# Nanobody variants against a bacterial DUF1311 domain-containing protein

The target was a bacterial DUF1311 domain-containing protein: MVSRLALALAAGLVVHMSGIARSADDIGIPECDRFITSYETCVMTKVPATHRVTFTQQVATLRQTWRSLAENPQTRSQLQQICVTQGEQMRRGLEPFGCNF

The starting nanobody, numbered sequentially rather than by an antibody scheme, was: QVQLVESGGALVQPGGSLRLSCAASGFTGSTIMMSWYRQAPGKEREWVAAIIPAGNFPSYEDSVKGRFTISRDDARNTVYLQMNSLKPEDTAVYYCARVVRSSGRTYTYWGQGTQVTVSS

The predicted pose of the binder on its target:
Amino acid sequence: MVSRLALALAAGLVVHMSGIARSADDIGIPECDRFITSYETCVMTKVPATHRVTFTQQVATLRQTWRSLAENPQTRSQLQQICVTQGEQMRRGLEPFGCNF
Amino acid sequence: QVQLVESGGALVQPGGSLRLSCAASGFTGSTIMMSWYRQAPGKEREWVAAIIPAGNFPSYEDSVKGRFTISRDDARNTVYLQMNSLKPEDTAVYYCARVVRSSGRTYTYWGQGTQVTVSS
């Protein structure tokens, strides 16, 4: 029987979902979060490993900037448009690798 | 003391142009966004344009896109708003704002505003 395991899994799932919740990493705006997910996915699937560092550093900086703007009530209301605009410019850098998102 | 000082507001005719300036002084944290807002009589203050220093990304509210250009001069610690093809609907007090990250927090600073009037 797995009652101890089931209890541990329930607690572990909450902890894992909270740990994956580097949701503190999520911006909290669908357009921003979808862009970051799409960008990271394309980098990991279509950019050769030898070229990835530049793109992973760029998206890390982007995420930090967008999170700072999301924390500020004054700037959060513009962030959807900022994410769309800045995201489009960054997506163009991945086009040579066949990224179309 | 941190300070933002707008200048350049004036009375102009429809179709005219103005350039607003926002000079900053006394800032010690990292600036993450510089913005222009405006408030017309009887209306809420609305965002007009912003520029993010990281990557130099300008963004604009739809009604000013193609007519207004935000830019900056880091040596002078100044942000500009070039306003072309002005319309009576652009009449407002224009405010600059700066979002600064310091000690793990963000702070928003505001200027006192400069009046732009577009007479019909």
């Amino acid at each position: 029987m797995v009652s101890r395991l089931a209890l541990a899994l329930a607690a572990g799932l909450v902890v894992h979902m909270s740990g994956i919740a580097r949701s503190a990493d999520d911006i909290g705006i669908p357009e921003c979060d979808r862009f970051i997910t799409s960008y990271e996915t394309c980098v990991m699937t279509k950019v050769p490993a030898t070229h990835r560092v530049t793109f992973t550093q760029q998206v890390a900086t982007l995420r930090q900037t967008w999170r700072s703007l999301a924390e500020n009530p004054q700037t959060r209301s513009q962030l959807q448009q900022i994410c769309v605009t800045q995201g489009e410019q960054m997506r163009r850098g991945l086009e040579p690798f066949g990224c179309n998102f | 003391q941190v300070q933002l000082v707008e200048s350049g507001g004036a009375l102009v005719q429809p179709g005219g142009s103005l350039r607003l300036s926002c000079a900053a002084s006394g800032f010690t944290g990292s600036t993450i966004m510089m913005s222009w807002y405006r408030q017309a009589p009887g209306k809420e203050r609305e965002w007009v344009a912003a520029i993010i220093p990281a990557g130099n990304f300008p963004s604009y509210e739809d009604s000013v896109k193609g007519r207004f250009t935000i830019s900056r001069d880091d040596a002078r610690n100044t942000v500009y708003l070039q306003m072309n093809s002005l319309k009576p609907e652009d009449t407002a007090v224009y405010y600059c704002a700066r979002v600064v990250r310091s000690s793990g927090r963000t702070y928003t600073y505001w200027g006192q505003g400069t009046q732009v009037t577009v007479s019909s």

All structures and effects on binding described here were predicted by computation, not measured.

## CDR2 and its neighbors in CDR3

The first mutant combined Ile52Leu and Ser59Arg in the nanobody's CDR2. Ile52 had only grazed target Thr65, Leu69, Ile82 and Gln86, while Ser59 lay lightly against target Ile82 and Thr85. Predicted binding improved, and this became the parent sequence, the base for further mutations. Leu52 remained a marginal contact, but Arg59 hydrogen-bonded to target Gln78 and packed against Ile82. The nanobody also shifted, bringing its Ala54 against target Thr65 and Gln86. Arginine's longer reach may have helped, though the two mutations were not tested separately.

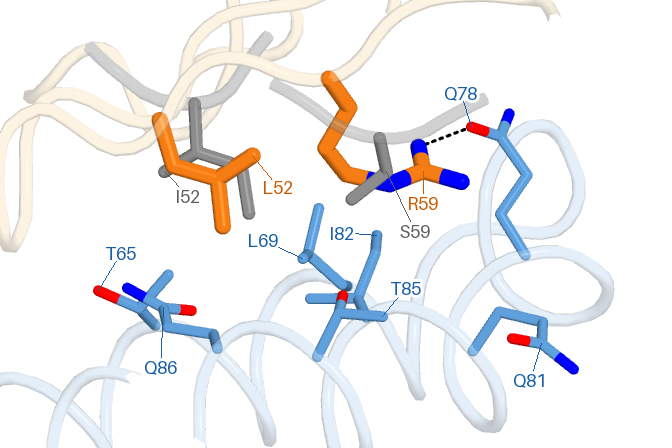
Ile52Leu and Ser59Arg near target Gln78, Ile82 and Gln86, with old side chains in gray, new ones in orange and target residues in blue. Throughout, dashed lines are the polar contacts of just the one model drawn; the discussion ignores those that don't recur across predictions.

In CDR3, Val99Glu was paired with Thr106Ser. Val99 had brushed target Asn72 and Thr75, and Thr106 had rested on target Ser68 and Asn72, hydrogen-bonding to the latter. The result was a large predicted loss, so the parent sequence was kept. No reliable pose emerged to explain it, although placing a charge at a possibly sheltered valine site could be costly.

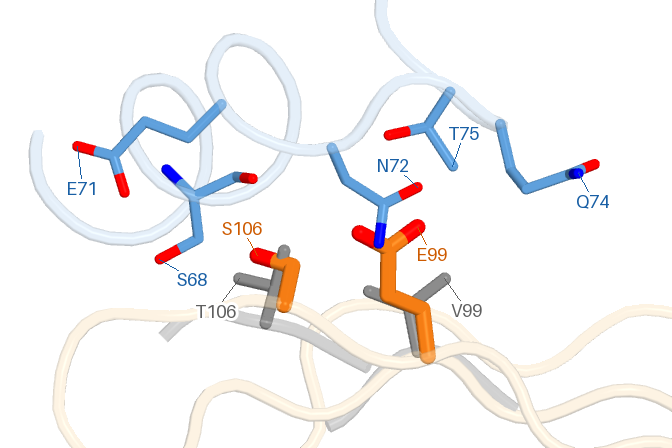
Val99Glu and Thr106Ser, overlaid on the parent's pose, near target Ser68, Asn72 and Thr75.

Leu52Ile, Gly55Phe and Phe57Ser came next. Leu52 and Gly55 had made only glancing contacts, the glycine with target Gln86 and Gln89, whereas Phe57 had packed against target Thr85, Gln86 and Gln89. Together they gave a predicted gain, and all three were carried forward. Phe55 now lay against target Thr61, Leu62, Gln86 and Met90. Ser57 and the restored Ile52 touched little, and the nanobody's Ala54 lost its packing and hydrogen bond. An aromatic ring was probably more useful at position 55, where it could cover the target's nonpolar leucine and methionine, than at 57 among polar side chains.

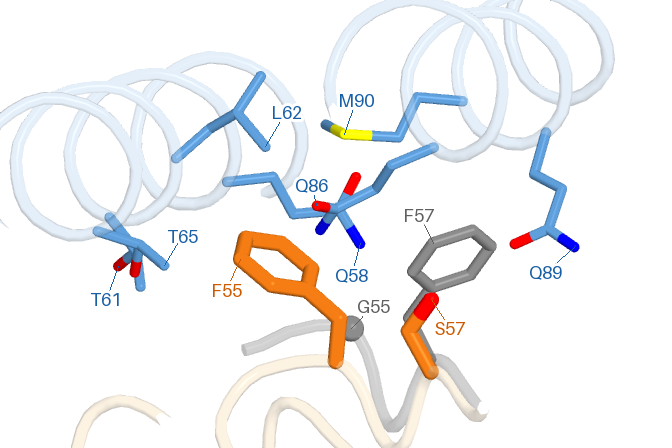
Gly55Phe and Phe57Ser beside target Thr61, Leu62, Gln86, Gln89 and Met90.

Arg59His and Arg101His replaced two arginines. The first had engaged target Gln78 and Ile82, and the second had skimmed target Gln64 and Ser68. Predicted binding was improved, making this the new parent sequence. His59 packed against target Ile82, Thr85 and Gln86 and hydrogen-bonded to Thr85, while the nanobody's Trp47 and Tyr60 backbone picked up target Gln81. His101 hardly reached the target. The contacts point to position 59, where a compact polar ring seems suited to a mixed helical surface, but the change at 101 may also have contributed.

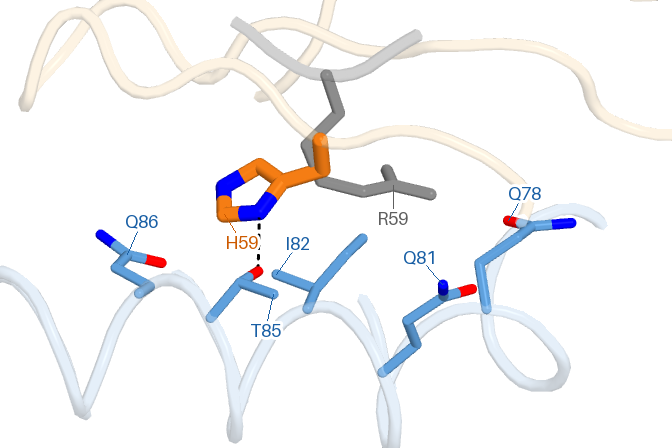
Arg59His among target Gln78, Gln81, Ile82, Thr85 and Gln86.

## The Leu62 and Met90 patch and the Ser68 region of the target

Phe55Trp, Ser57Asn and Tyr107Gly altered the ring on the target's Leu62 and Met90 patch, along with two residues that had lightly touched target Gln86 and Asn72, respectively. Predicted binding fell sharply, and none was retained. Trp55 kept the phenylalanine's partners and added target Thr65, and Asn57 hydrogen-bonded to target Gln89. In CDR3, however, Thr106 let go of target Ser68 and Asn72. Glycine may have loosened that loop, or the larger ring may have fitted less well than its contacts implied.

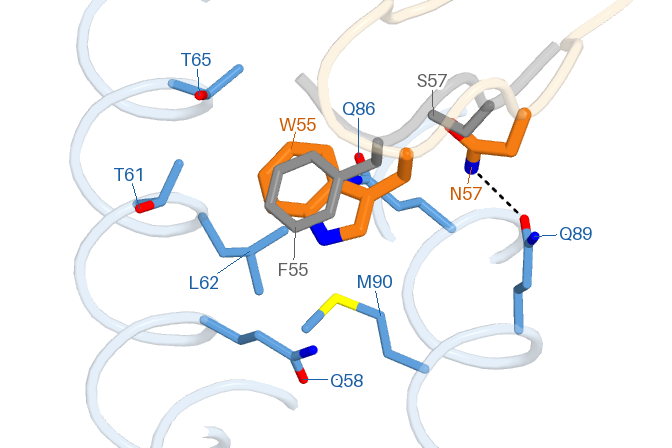
Phe55Trp and Ser57Asn with target Leu62, Thr65, Gln89 and Met90.

Ile32Arg in CDR1 was combined with Thr106Asn. Ile32 had rested on target Leu69, and Thr106 on target Ser68, with a hydrogen bond to Asn72. This mutant was dropped after a large predicted loss. Arg32 hydrogen-bonded to target Ser68 and the Gln64 backbone, and Asn106 to target Ser68 and Glu71. Polar groups must shed water to form such bonds, so these may have been a poor trade for the nonpolar contact with target Leu69.

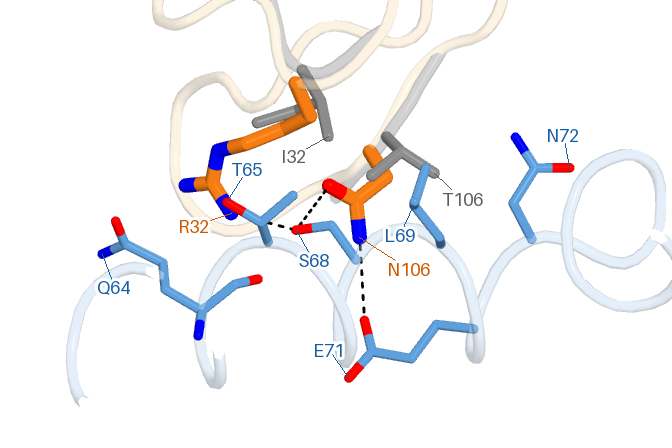
Ile32Arg and Thr106Asn near target Gln64, Ser68, Leu69, Glu71 and Asn72.

Ile52Val shortened a residue with only faint contacts, and Phe55Tyr added a hydroxyl to the ring lying on target Thr61, Leu62, Gln86 and Met90. Predicted binding was greatly reduced, and the parent sequence stood. Tyr55 hydrogen-bonded to target Trp66 but kept only Gln86 of those packing partners. Satisfying the hydroxyl may have drawn the ring off the nonpolar patch, while the smaller Val52 touched even less of the target.

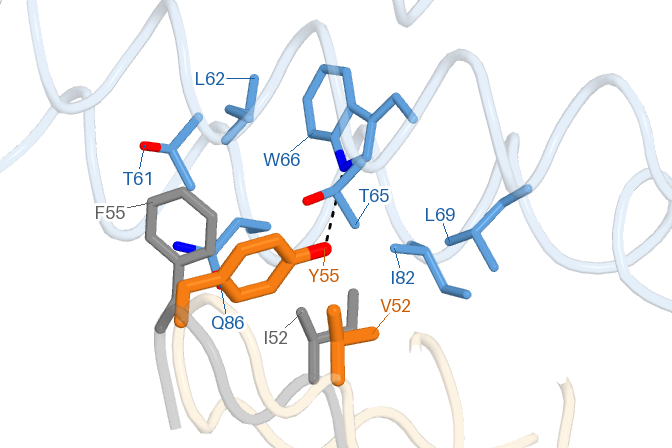
Phe55Tyr and Ile52Val beside target Leu62, Trp66, Leu69 and Gln86.

Phe55Lys, Ser57Asp and Thr108Glu each introduced a charge. Phe55 had covered the same patch, Ser57 had grazed target Gln86, and Thr108 had hydrogen-bonded to target Asn72 and leaned on Gln74. A steep predicted loss ruled the mutant out. The complex could not be modelled with confidence, so any cause is conjecture, but lysine would be an awkward substitute for a flat hydrophobic ring.

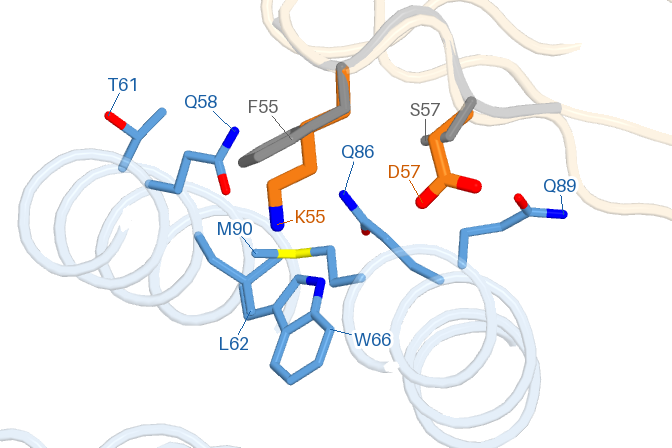
Phe55Lys and Ser57Asp, overlaid on the parent's pose, near target Leu62, Gln86, Gln89 and Met90.

Another mutant carried Phe55Leu, His59Asn and Thr108Ile. The old residues had held, in turn, the target's Leu62 patch, its helix around Thr85, and its loop at Asn72 and Gln74. Predicted binding dropped far below that of the parent sequence, which was kept. In a shifted pose, Leu55 met target Gln58 and Met90, Asn59 bonded to target Gln86, and Ile108 made little contact. The nanobody's Ile32, Met33 and Trp47 each lost a partner, suggesting that altering several anchors at once had unseated the wider interface.

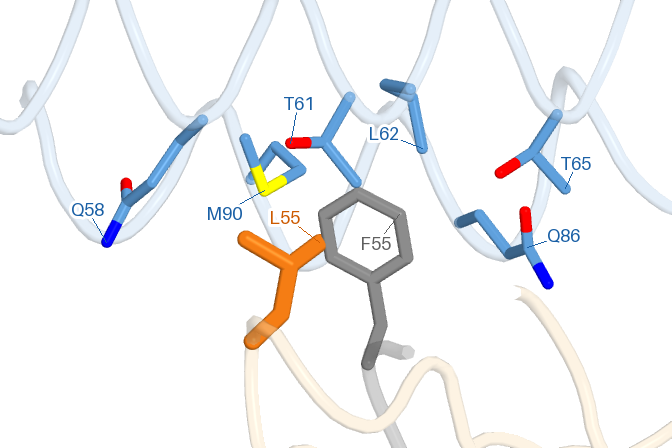
Phe55Leu with target Gln58, Leu62, Gln86 and Met90.

Ile32Tyr and Phe55Tyr put tyrosines at the positions that had covered target Leu69 and the Leu62 patch. The predicted loss was large, and neither was adopted. There was no trustworthy pose to inspect. Both mutants containing Tyr55 fared badly, which hints that the hydroxyl was unwelcome, though each had a second mutation.

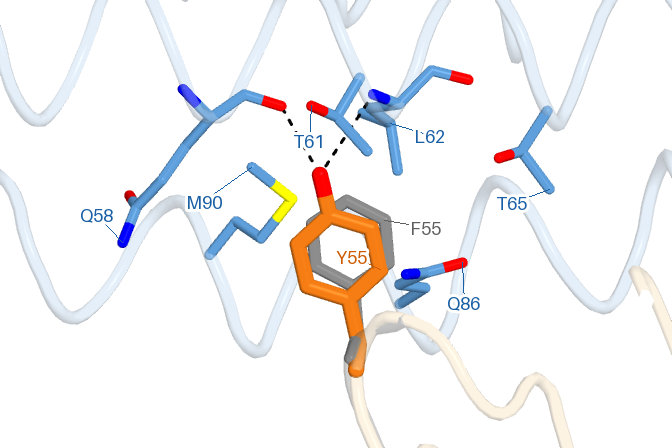
Phe55Tyr near target Thr61, Leu62, Gln86 and Met90.

## The target's Asn72 loop and its flanking helices

Ser57Thr, Val99Ala and Thr108Ile changed two residues that scarcely met the target and one, Thr108, that hydrogen-bonded to target Asn72 and packed against Gln74. Predicted binding was essentially unchanged, and the parent sequence stayed. Thr57 reached target Gln89, Ala99 remained peripheral, and Ile108 still lay on target Gln74. Both CDR3 hydrogen bonds to target Asn72 disappeared, while the nanobody's His101 gained one to target Ser68. Either the lost bonds were worth little or the new contacts made up for them.

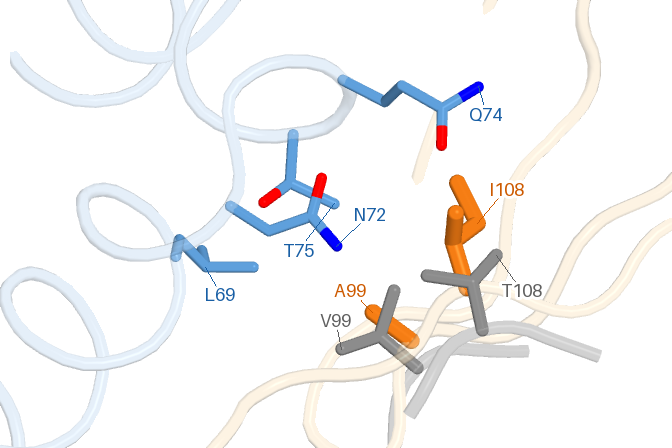
Thr108Ile and Val99Ala beside target Leu69, Asn72, Gln74 and Thr75.

Met33Val and Phe55Ile brought in side chains that branch close to the backbone. Met33 had spanned target Leu69, Thr75 and Ile82, and Phe55 had bridged from target Thr61 and Leu62 to Gln86 and Met90. Predicted binding was much reduced, and the pair was discarded. Val33 retained only target Leu69, and Ile55 only target Gln86. Both were probably too short to span the same surfaces.

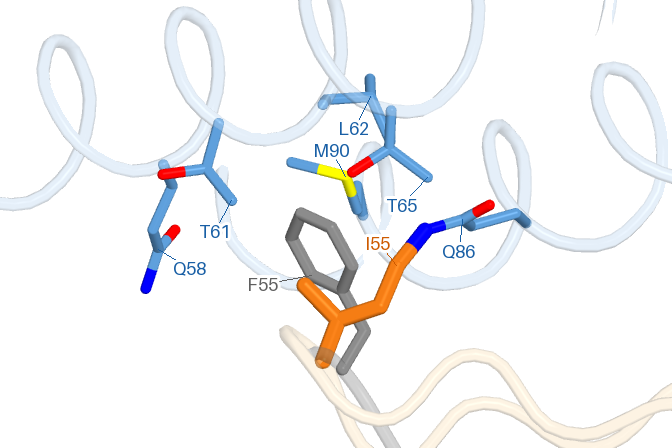
Phe55Ile among target Thr61, Leu62, Gln86 and Met90.

Met33Trp, His59Gln and Val99Asn were tried together. Met33 and His59 had both packed against target Ile82 and nearby residues, while Val99 sat at the edge of the target's Asn72 loop. The mutant showed a large predicted loss and was set aside. Its placement on the target was too uncertain to interpret, although crowding by tryptophan is one possibility.

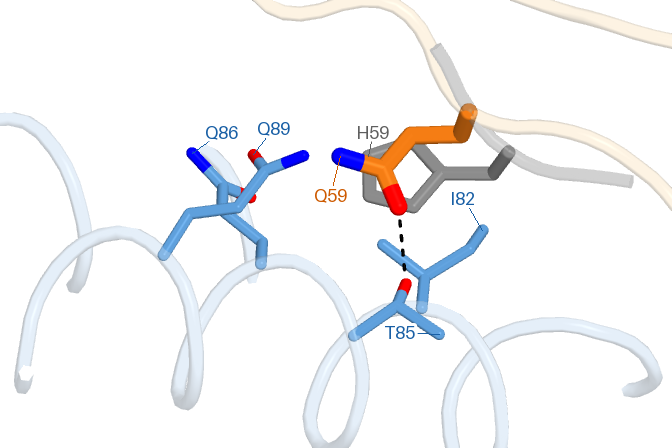
His59Gln near target Ile82, Thr85, Gln86 and Gln89.

With Ile32Gln and Phe55Leu, the residue on target Leu69 became polar and the one on the Leu62 patch became aliphatic. Predicted binding was reduced, leaving the parent sequence in place. Gln32 turned to hydrogen-bond with target Ser68, and Leu55 held target Thr61, Leu62 and Gln86 but not Met90. Keeping most of that packing may explain why the loss was milder than for the earlier Leu55 mutant, whose pose had shifted.

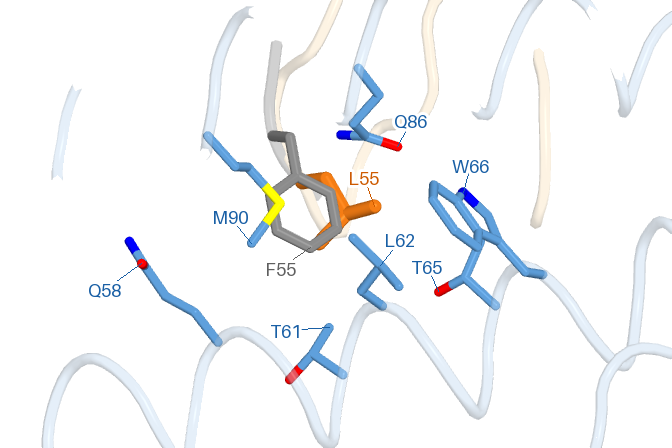
Phe55Leu beside target Thr61, Leu62, Trp66, Gln86 and Met90.

Ile52Leu and Val99Ala affected two lightly engaged residues, the first near target Leu69 and Ile82 and the second near target Asn72 and Thr75. There was no appreciable predicted gain or loss, so neither was carried forward. Leu52 packed against target Ile82, Ala99 grazed target Thr75, and CDR2 gained hydrogen bonds as the nanobody's Thr106 lost its hold on target Ser68 and Asn72. These modest nonpolar swaps appeared to be tolerated.

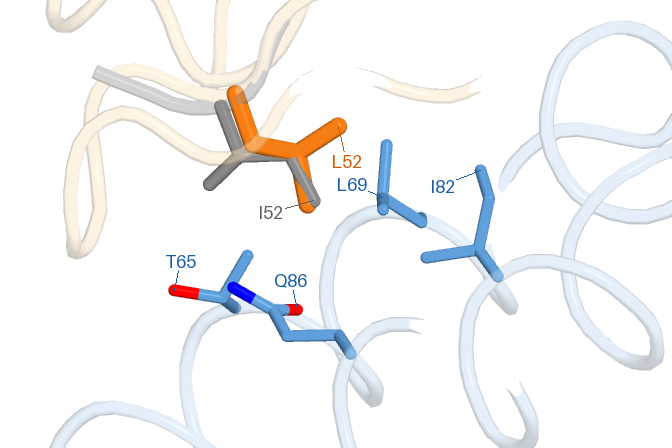
Ile52Leu with target Thr65, Leu69, Ile82 and Gln86.

Thr106Ile, Tyr107Gly and Thr108Tyr rewrote a stretch of CDR3 in which both threonines had hydrogen-bonded to target Asn72 and the tyrosine had brushed it. Predicted binding fell steeply, and the parent sequence was retained. Ile106 rested on target Ser68 and Tyr108 on target Asn72, without those bonds. An earlier mutant had lost both bonds at no clear cost, so they seem an incomplete explanation. Tyr107Gly appeared in two large predicted losses, suggesting that this tyrosine may support the loop's shape.

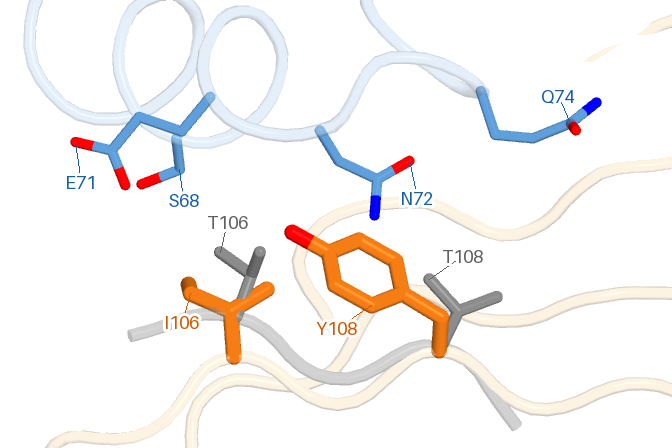
Thr106Ile and Thr108Tyr near target Ser68, Glu71, Asn72 and Gln74.

## CDR2 around target Gln86

Ile52Ala and His59Ser trimmed two side chains, one loosely adjoining target Ile82 and Gln86 and the other packed against both and bonded to target Thr85. A large predicted loss followed, and the mutant was not kept. It yielded no dependable pose. Shrinking both residues may have left too little surface to meet the target helix.

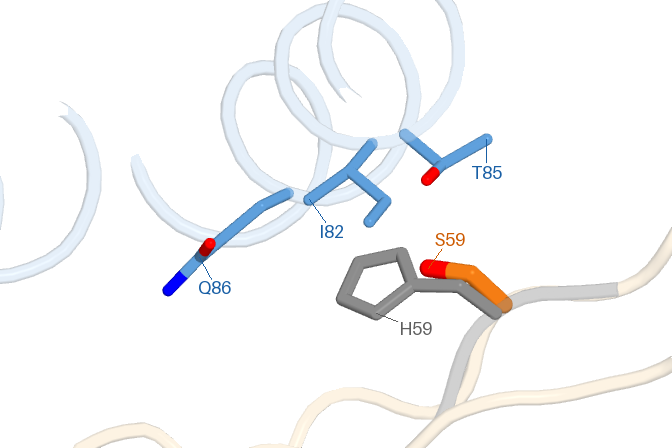
His59Ser, overlaid on the parent's pose, beside target Ile82, Thr85 and Gln86.

Phe55Ile and Val99Pro replaced the ring on the target's Leu62 patch and the valine that skimmed target Asn72 and Thr75. Predicted binding was strongly reduced, and the parent sequence remained. No convincing complex was obtained. Isoleucine had covered the patch poorly before, and proline could have distorted the base of CDR3, but their effects could not be separated.

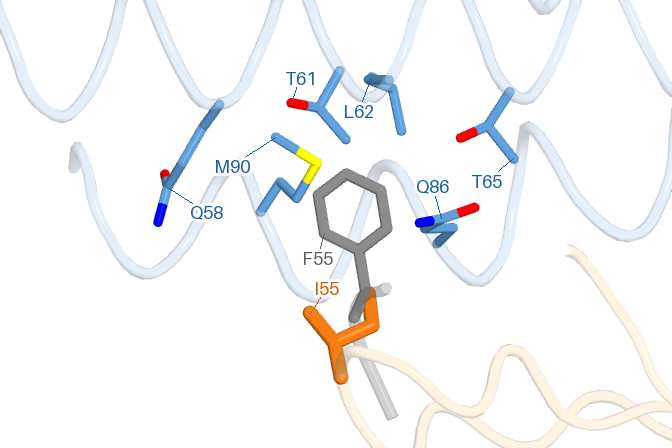
Phe55Ile, overlaid on the parent's pose, near target Thr61, Leu62, Gln86 and Met90.

## The interface as a whole

The best design was the parent sequence established by the fourth mutant. It differed from the start by Gly55Phe, Phe57Ser, Ser59His and Arg101His, and had greatly improved predicted binding with a confidently modelled interface.

Its sequence was: QVQLVESGGALVQPGGSLRLSCAASGFTGSTIMMSWYRQAPGKEREWVAAIIPAFNSPHYEDSVKGRFTISRDDARNTVYLQMNSLKPEDTAVYYCARVVHSSGRTYTYWGQGTQVTVSS

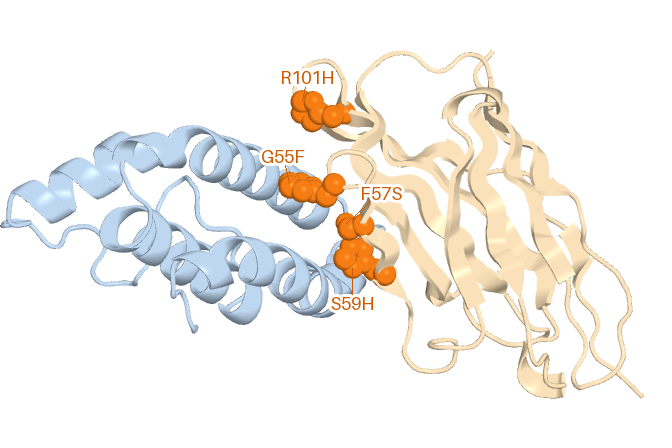
The final complex, with the target in pale blue, the nanobody in pale orange and side chains that differ from the start as orange spheres.

The predictions favor a binder that covers the nonpolar patches on this target's helices. That means phenylalanine at nanobody position 55 against target Leu62 and Met90, isoleucine at 32 on target Leu69, and a long, flexible methionine at 33 across target Leu69, Thr75 and Ile82. At 59 they favor histidine, which combined packing with a hydrogen bond to target Thr85. Around this core, the nanobody's Thr106 and Thr108 met target Asn72, its Tyr37 and Trp110 met target Gln74, and its Trp47, Tyr60 and Asp62 met target Gln81.

Modest substitutions at nanobody positions 52, 57, 99 and 108 were tolerated in some combinations. Since every mutant carried several changes, the preferences at single positions remain inferences. With that caution, the predictions argue against replacing the binder's Phe55, even with another aromatic residue, making position 32 polar, resizing Met33, putting glycine at 107, or placing a polar residue or proline at 99. They generally favor preserving nonpolar packing over trading it for extra hydrogen bonds.